The target is an AraC family transcriptional regulator from Pseudomonadota.

Target sequence: MVTVVPEVFPCEQDRTQFQHFAELPGIELYQAHISRYAFEPHIHEAFGIGTIESGAQRFRYRGTNYVAPVHSLVMINPDELHTGESACAEGWRYRMIYIDPAEMDRLTGDRNWWFSDALRTDARLAQPFSHALAQMWQAQSALERQGALLDLLEWLRPLA

Starting minibinder sequence: HRFRILDWIAEVDRDRETGSYTVRLFLGDEEWVMVVETPAVLEMLLRDLGMEELIPYLREFFAQ

The two are predicted to dock like this:
Amino acid sequence: MVTVVPEVFPCEQDRTQFQHFAELPGIELYQAHISRYAFEPHIHEAFGIGTIESGAQRFRYRGTNYVAPVHSLVMINPDELHTGESACAEGWRYRMIYIDPAEMDRLTGDRNWWFSDALRTDARLAQPFSHALAQMWQAQSALERQGALLDLLEWLRPLA
Amino acid sequence: HRFRILDWIAEVDRDRETGSYTVRLFLGDEEWVMVVETPAVLEMLLRDLGMEELIPYLREFFAQ
């Protein structure tokens, strides 16, 4: 769970939505539109992987400032300090999945899963990933949701 | 390709598989990384970040 995401933002235009699933206790989905809020440096005990659907995000990660436009895939490893804020005046809209390391191991069989790149900008990668997150978000059965998750993880495997 | 722009150092690499540009900008101890599909997207990001003084020099680079 992302512990630093406010339930209510100071700016009325800033909002987030999240989902948890009983059959996937180590998984959390988020989608949000943030224009004013800037996340202070924080860590998650989970992998955080996301796509930028509109605008652009700036974030500091491992000592580097990254700027992620539309068609970006952002990849944050567990327990690594990072920030997040808009890189443009209209804000940014995004989807994220957080995956506990134990759940990643269980689902993929790889206990050494680790993203070496924090940012890739490639529509051929970002769009299927965003599609899989949307399918998980709107899935009407546990089986459908698990299938979309497994597809998502196979799209990510070459990056790990 | 590595070159100087004012007080900045810029490195621009193109991924031949995706066509994207990785633009690294260094100023003092700070590093910025932008991965963009086109130079036009880069210019939009630079304006939003208050780095528009870099745009004319990067345009010259991309025009070569």

All structures and binding effects described here were computed, and none was measured.

The first candidate carried two binder mutations, E37R and L49Y. E37, in a loop, hydrogen-bonded to and lay against target H71, while helical L49 touched target V67. Predicted affinity decreased sharply. The complex could not be modelled reliably, so neither mutation could be singled out, and the starting design remained the parent.

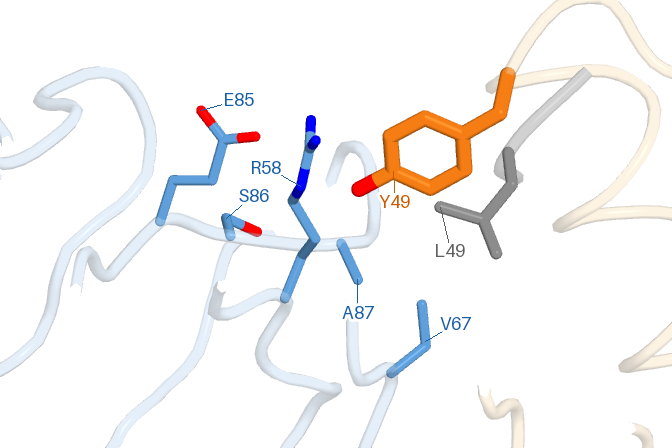
Binder L49Y near target R58, V67 and A87, with the old side chain in gray, the new one in orange and target residues in blue. In every panel, a dashed line is a polar contact in that particular model; the description keeps to bonds found in a majority of the models.

Next came E30R and E31M, on the binder's fourth strand. E30 formed a salt bridge with target R60 and a hydrogen bond with N65. E31 hydrogen-bonded to target T64 and paired with the backbone of N65. This was a much poorer predicted binder, with an uncertain placement. An arginine facing R60 may have turned attraction into repulsion.

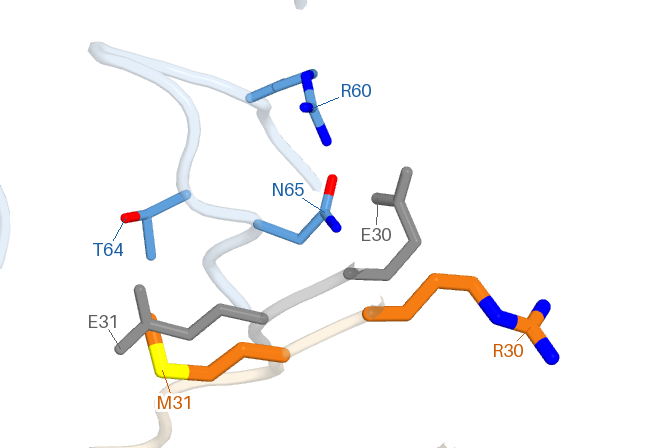
Binder E30R and E31M with target R60, T64 and N65.

V41I enlarged a residue of the binder's helix that rested on target P69. Computed binding went down. The isoleucine only grazed the proline, suggesting that the larger side chain fitted this spot less well than valine.

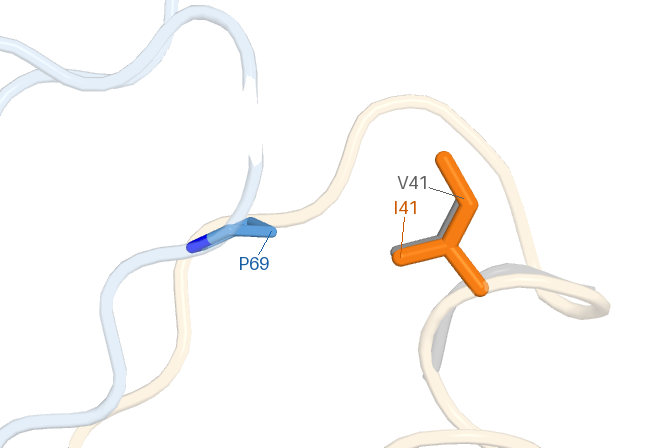
Binder V41I beside target P69.

E30V put a small hydrophobic residue in place of the glutamate that engaged target R60 and N65. The modelled interaction got much weaker. Valine could make neither polar bond and scarcely reached N65. The binder's helix also lost contacts with target P69 and V67, so the acid may have helped position this parent as a whole.

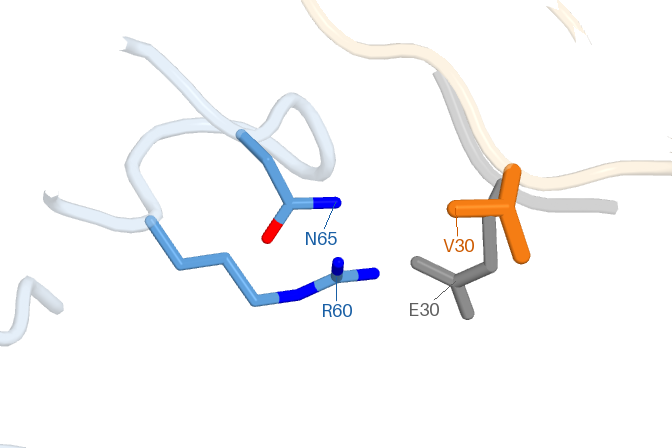
Binder E30V with target R60 and N65.

Another candidate combined F3L and W32Y. F3, on the binder's first strand, had no lasting contact with the target, whereas W32, on the fourth, spread across target R58, N65 and V67. The pair was predicted to be very harmful. L3 stayed out of the interface, and Y32 kept only N65. The smaller ring probably covered too little surface, although F3L might have disturbed the binder's fold.

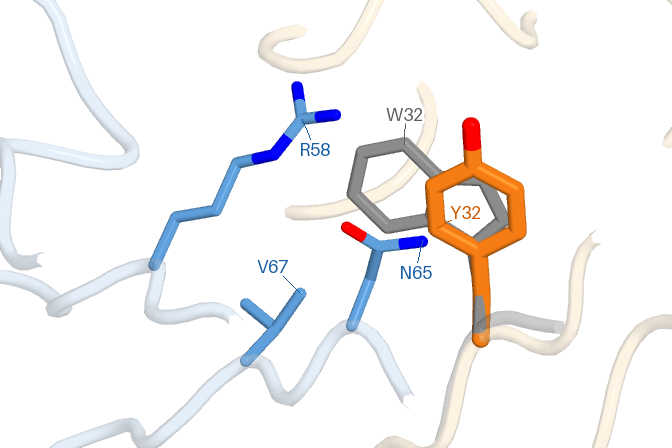
Binder W32Y with target R58, N65 and V67.

T18S and E31K followed. T18, in a binder loop, touched target D122, and E31 lay against T64, hydrogen-bonding to it and to N65. Predicted affinity increased, and this candidate became the parent. S18 still touched D122. K31 gave up the hydrogen bond to T64 but kept its packing there and its backbone bonds to N65, while binder L45 slipped off P69. These contacts did not explain the gain, though they suggested that the bond to T64 was dispensable.

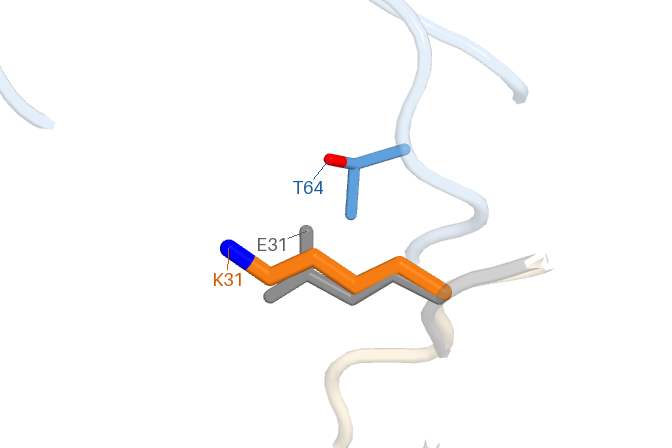
Binder E31K beside target T64.

On this parent, S18T restored the threonine next to target D122, and E37R replaced the glutamate bonded to target H71. Computed binding went down steeply, and the model found no dependable arrangement. The reversal may have contributed, but arginine at 37 had now appeared in two unfavorable pairs, plausibly because it cannot accept a hydrogen bond from histidine as glutamate can.

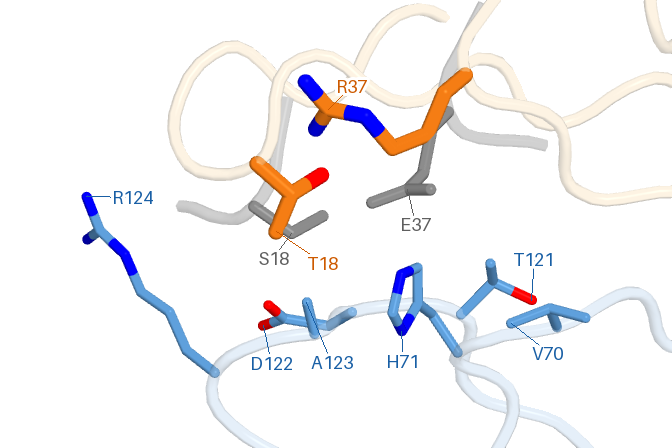
Binder S18T and E37R with target H71, T121, D122 and R124.

W32Y was then paired with V33H. Binder W32 covered target R58, N65 and V67, while V33 nestled against T64 and Y66 and made backbone hydrogen bonds with N65 and V67. The result was a far poorer predicted binder, without a trustworthy structure. Shrinking one side chain while making its neighbor larger and polar may have disrupted the pairing of the binder and target strands.

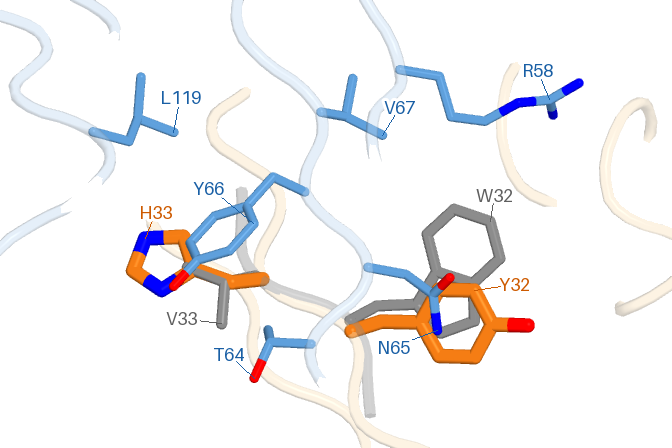
Binder W32Y and V33H with target R58, T64, N65, Y66 and V67.

S18R and V41I changed the binder residues touching target D122 and P69, respectively. The modelled interaction got far weaker, and the binder's position was uncertain. An arginine near an aspartate might look attractive, but target R120 and R124 were also nearby and could have repelled it. V41I had already been unfavorable alone, so the arginine's share was unclear.

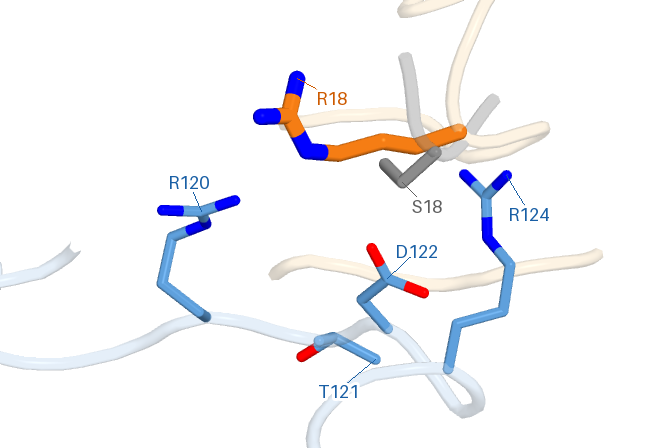
Binder S18R with target R120, T121, D122 and R124.

L45F put an aromatic ring on the binder's helix, where leucine touched target V67. Predicted affinity fell a long way. The ring kept V67 and reached A56, and elsewhere binder V35 met P69 while E17 traded a backbone hydrogen bond to target R124 for a salt bridge. However, binder S18 lost D122, and S20 lost its hydrogen bond to the T121 backbone. The bulky ring probably shifted the binder, gaining local contact at the expense of the wider fit.

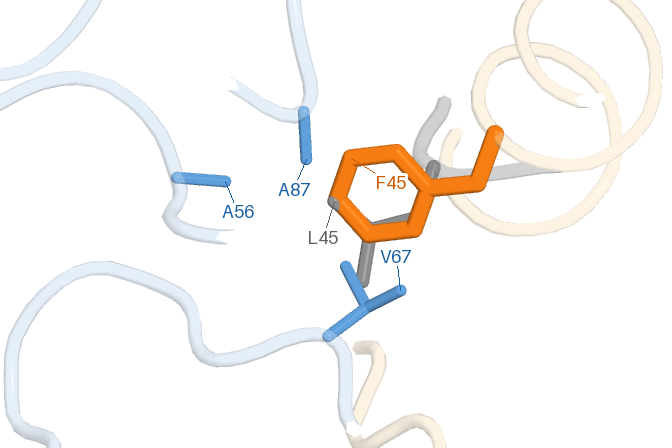
Binder L45F with target A56, V67 and A87.

Farther along the helix came D48Y and L49V. D48 touched target C88 and sat near the like-charged E90, while L49 in this parent only brushed R58, V67 and A87. Computed binding went up, making this the new parent. Y48 lay across target A56, A87 and C88, V49 grazed V67, and binder L45 regained P69. Removing a charge repulsion and covering small, largely nonpolar residues with a ring offered a likely explanation, although neither mutation was tested alone.

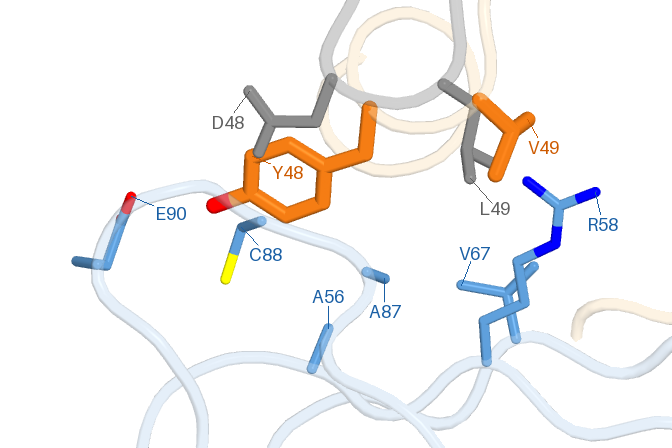
Binder D48Y and L49V with target A56, V67, A87, C88 and E90.

V35I lengthened a fourth-strand residue that sat against target L119 and T121 and hydrogen-bonded to T121 through its backbone. It was predicted to be helpful and was carried forward into the parent. Isoleucine kept the same partners. Its extra methyl group may have filled the space more snugly while preserving the beta-branched shape that suits a strand.

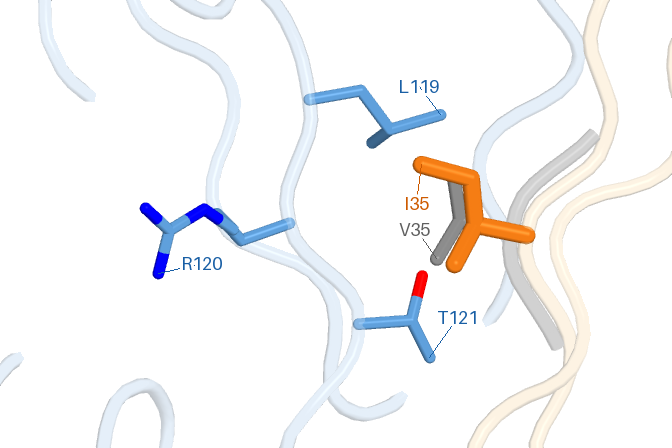
Binder V35I with target L119, R120 and T121.

The next candidate had K31S and L45M. Binder K31 lay along target T64 and made backbone bonds to N65, and L45 touched V67 and P69. This was a much poorer predicted binder, and no reliable complex emerged. Serine might have been too short to cover T64, or methionine too flexible to replace leucine, but their effects could not be separated.

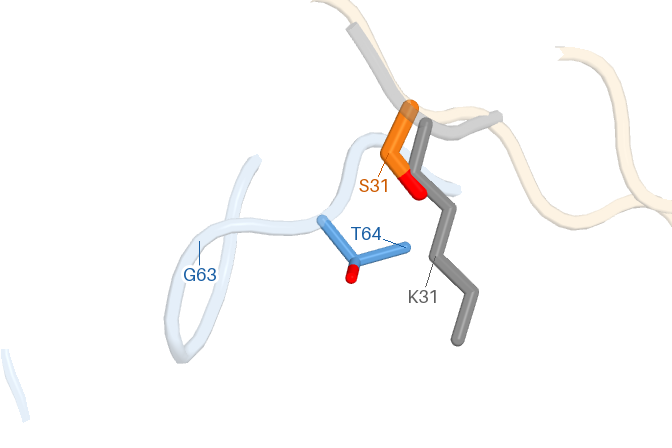
Binder K31S with target G63 and T64.

W32Y and V33Y changed the tryptophan over target R58, N65 and V67 and the valine against T64 and Y66. Predicted affinity decreased greatly. Y32 again kept only N65. Y33 retained the backbone pairing and Y66 but exchanged T64 for L119. Binder E30 regained its bonds to R60 and N65, and I35 reached R120, but S18 left D122 and E37 no longer lay against H71. Intact strand pairing apparently could not compensate for poorly fitting side chains.

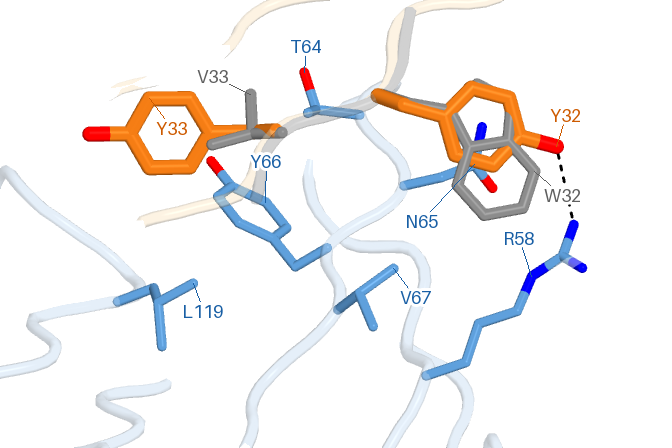
Binder W32Y and V33Y with target R58, T64, N65, Y66, V67 and L119.

I35Y and E37D altered the binder's isoleucine against target L119 and T121 and its glutamate against H71. The modelled interaction weakened severely, leaving the binder's placement in doubt. Tyrosine may have been too large for its site, and aspartate, despite keeping the charge, may have been too short to reach the histidine.

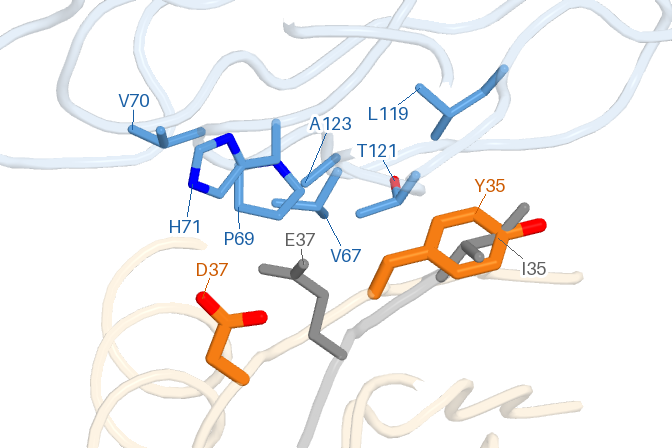
Binder I35Y and E37D with target H71, L119 and T121.

E37W changed only the glutamate bonded to target H71. Computed binding dropped sharply. Tryptophan touched H71 and T121 but made no hydrogen bond to the histidine. Binder S20 and I35 also lost their hydrogen bonds to T121, and V41 left P69. The large ring seemed to pry this region apart while failing to replace the acid's polar bond.

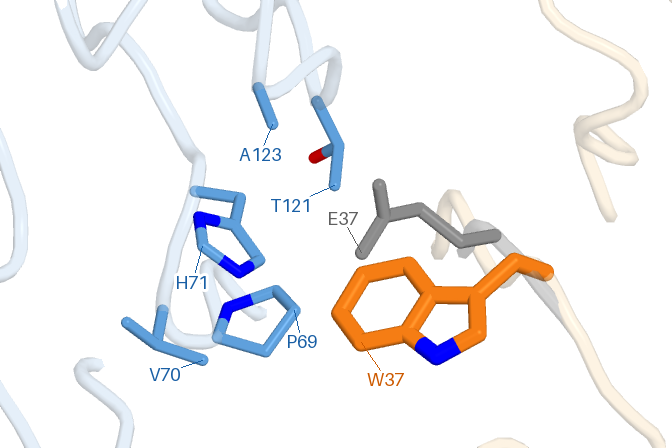
Binder E37W with target P69, H71 and T121.

M34I and I35L made conservative changes where the binder's strand met target V67 and the L119–T121 patch, respectively. Together they were predicted to be very harmful. I34 kept V67. L35 touched L119, R120 and T121, but its backbone now bonded to V67 instead of T121. Binder E17, Y48 and V49 gained contacts with R124, A89 and R58, while W32 lost R58, E37 stopped resting on H71 and V41 lost P69. Moving the side-chain branch points may have shifted how the strand sat.

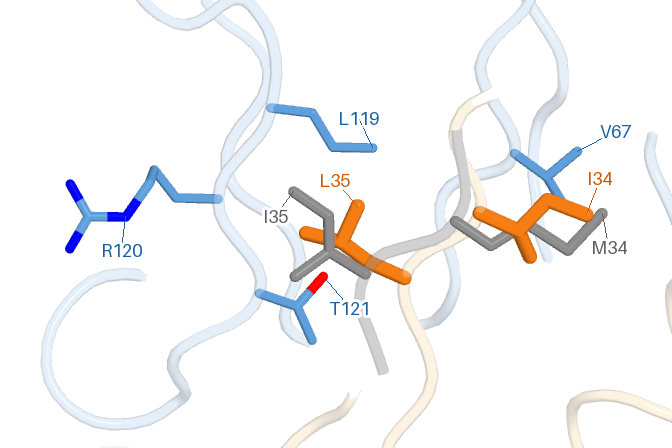
Binder M34I and I35L with target V67, L119, R120 and T121.

E37G and Y48F removed the binder's side chain at target H71 and the hydroxyl of the ring over A56, A87 and C88. The candidate was a far poorer predicted binder. Glycine made no lasting contact, F48 kept only A56, and binder S18 lost D122. Losing the H71 bond probably mattered, and the hydroxyl may have helped orient the ring, but this pair could not establish that.

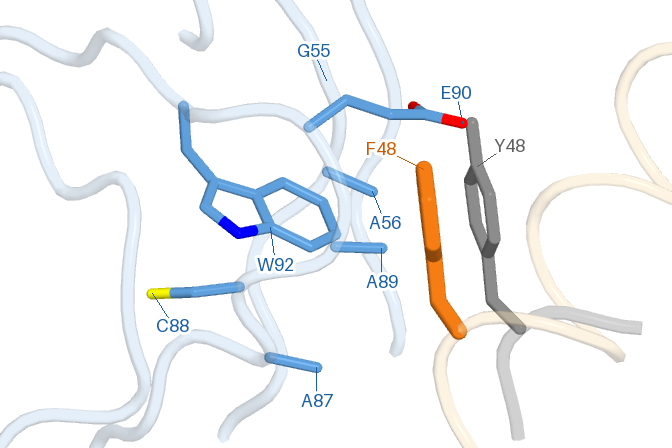
Binder Y48F with target A56, A87, C88 and E90.

E17Q and W32E changed a binder loop residue that only skimmed target R124 and the tryptophan covering R58, N65 and V67. Predicted affinity decreased steeply, and no credible bound structure was obtained. Glutamate could in principle pair with R58, but it lacks a broad, flat surface. As with tyrosine at 32, lost coverage was the likelier cause, though E17Q could have contributed.

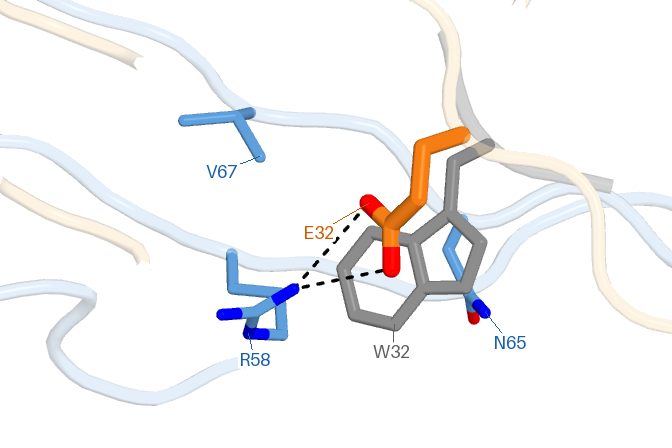
Binder W32E with target R58, N65 and V67.

The best design overall was the V35I candidate, which also carried T18S, E31K, D48Y and L49V. It was a far better predicted binder than the starting design, and its interface was modelled with confidence.

Final sequence: HRFRILDWIAEVDRDRESGSYTVRLFLGDEKWVMIVETPAVLEMLLRYVGMEELIPYLREFFAQ

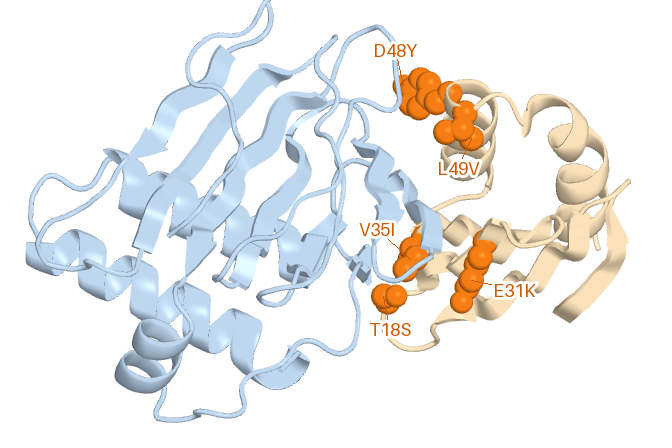
The whole final complex, with the target in pale blue, the binder in pale orange and the side chains that differ from the start as orange spheres.

For this target, the predictions favored a binder strand paired, through the backbone of positions 31 and 33, with target N65 and V67. Along it, they favored lysine at 31 against T64, broad tryptophan at 32 over R58, N65 and V67, compact valine at 33 by T64 and Y66, methionine at 34 on V67, and isoleucine at 35 against L119 and T121. Polar contacts completed this side, with binder E37 bonded to H71, S20 bonded to the T121 backbone and small S18 beside D122. Glutamate at 30 was preferred in the starting design, although its salt bridge was not a steady feature of the final one.

On the binder's helix, the predictions favored valine at 41 on target P69, leucine at 45 over V67 and P69, and tyrosine at 48 over A56, A87 and C88, accompanied by valine at 49. They argued against extra bulk at 41 and 45, an acid near target E90, and replacing W32 or E37, although the evidence on W32 came entirely from paired mutations. Above all, they disfavored new local contacts that came at the cost of the hydrogen bonds to target T121 and H71.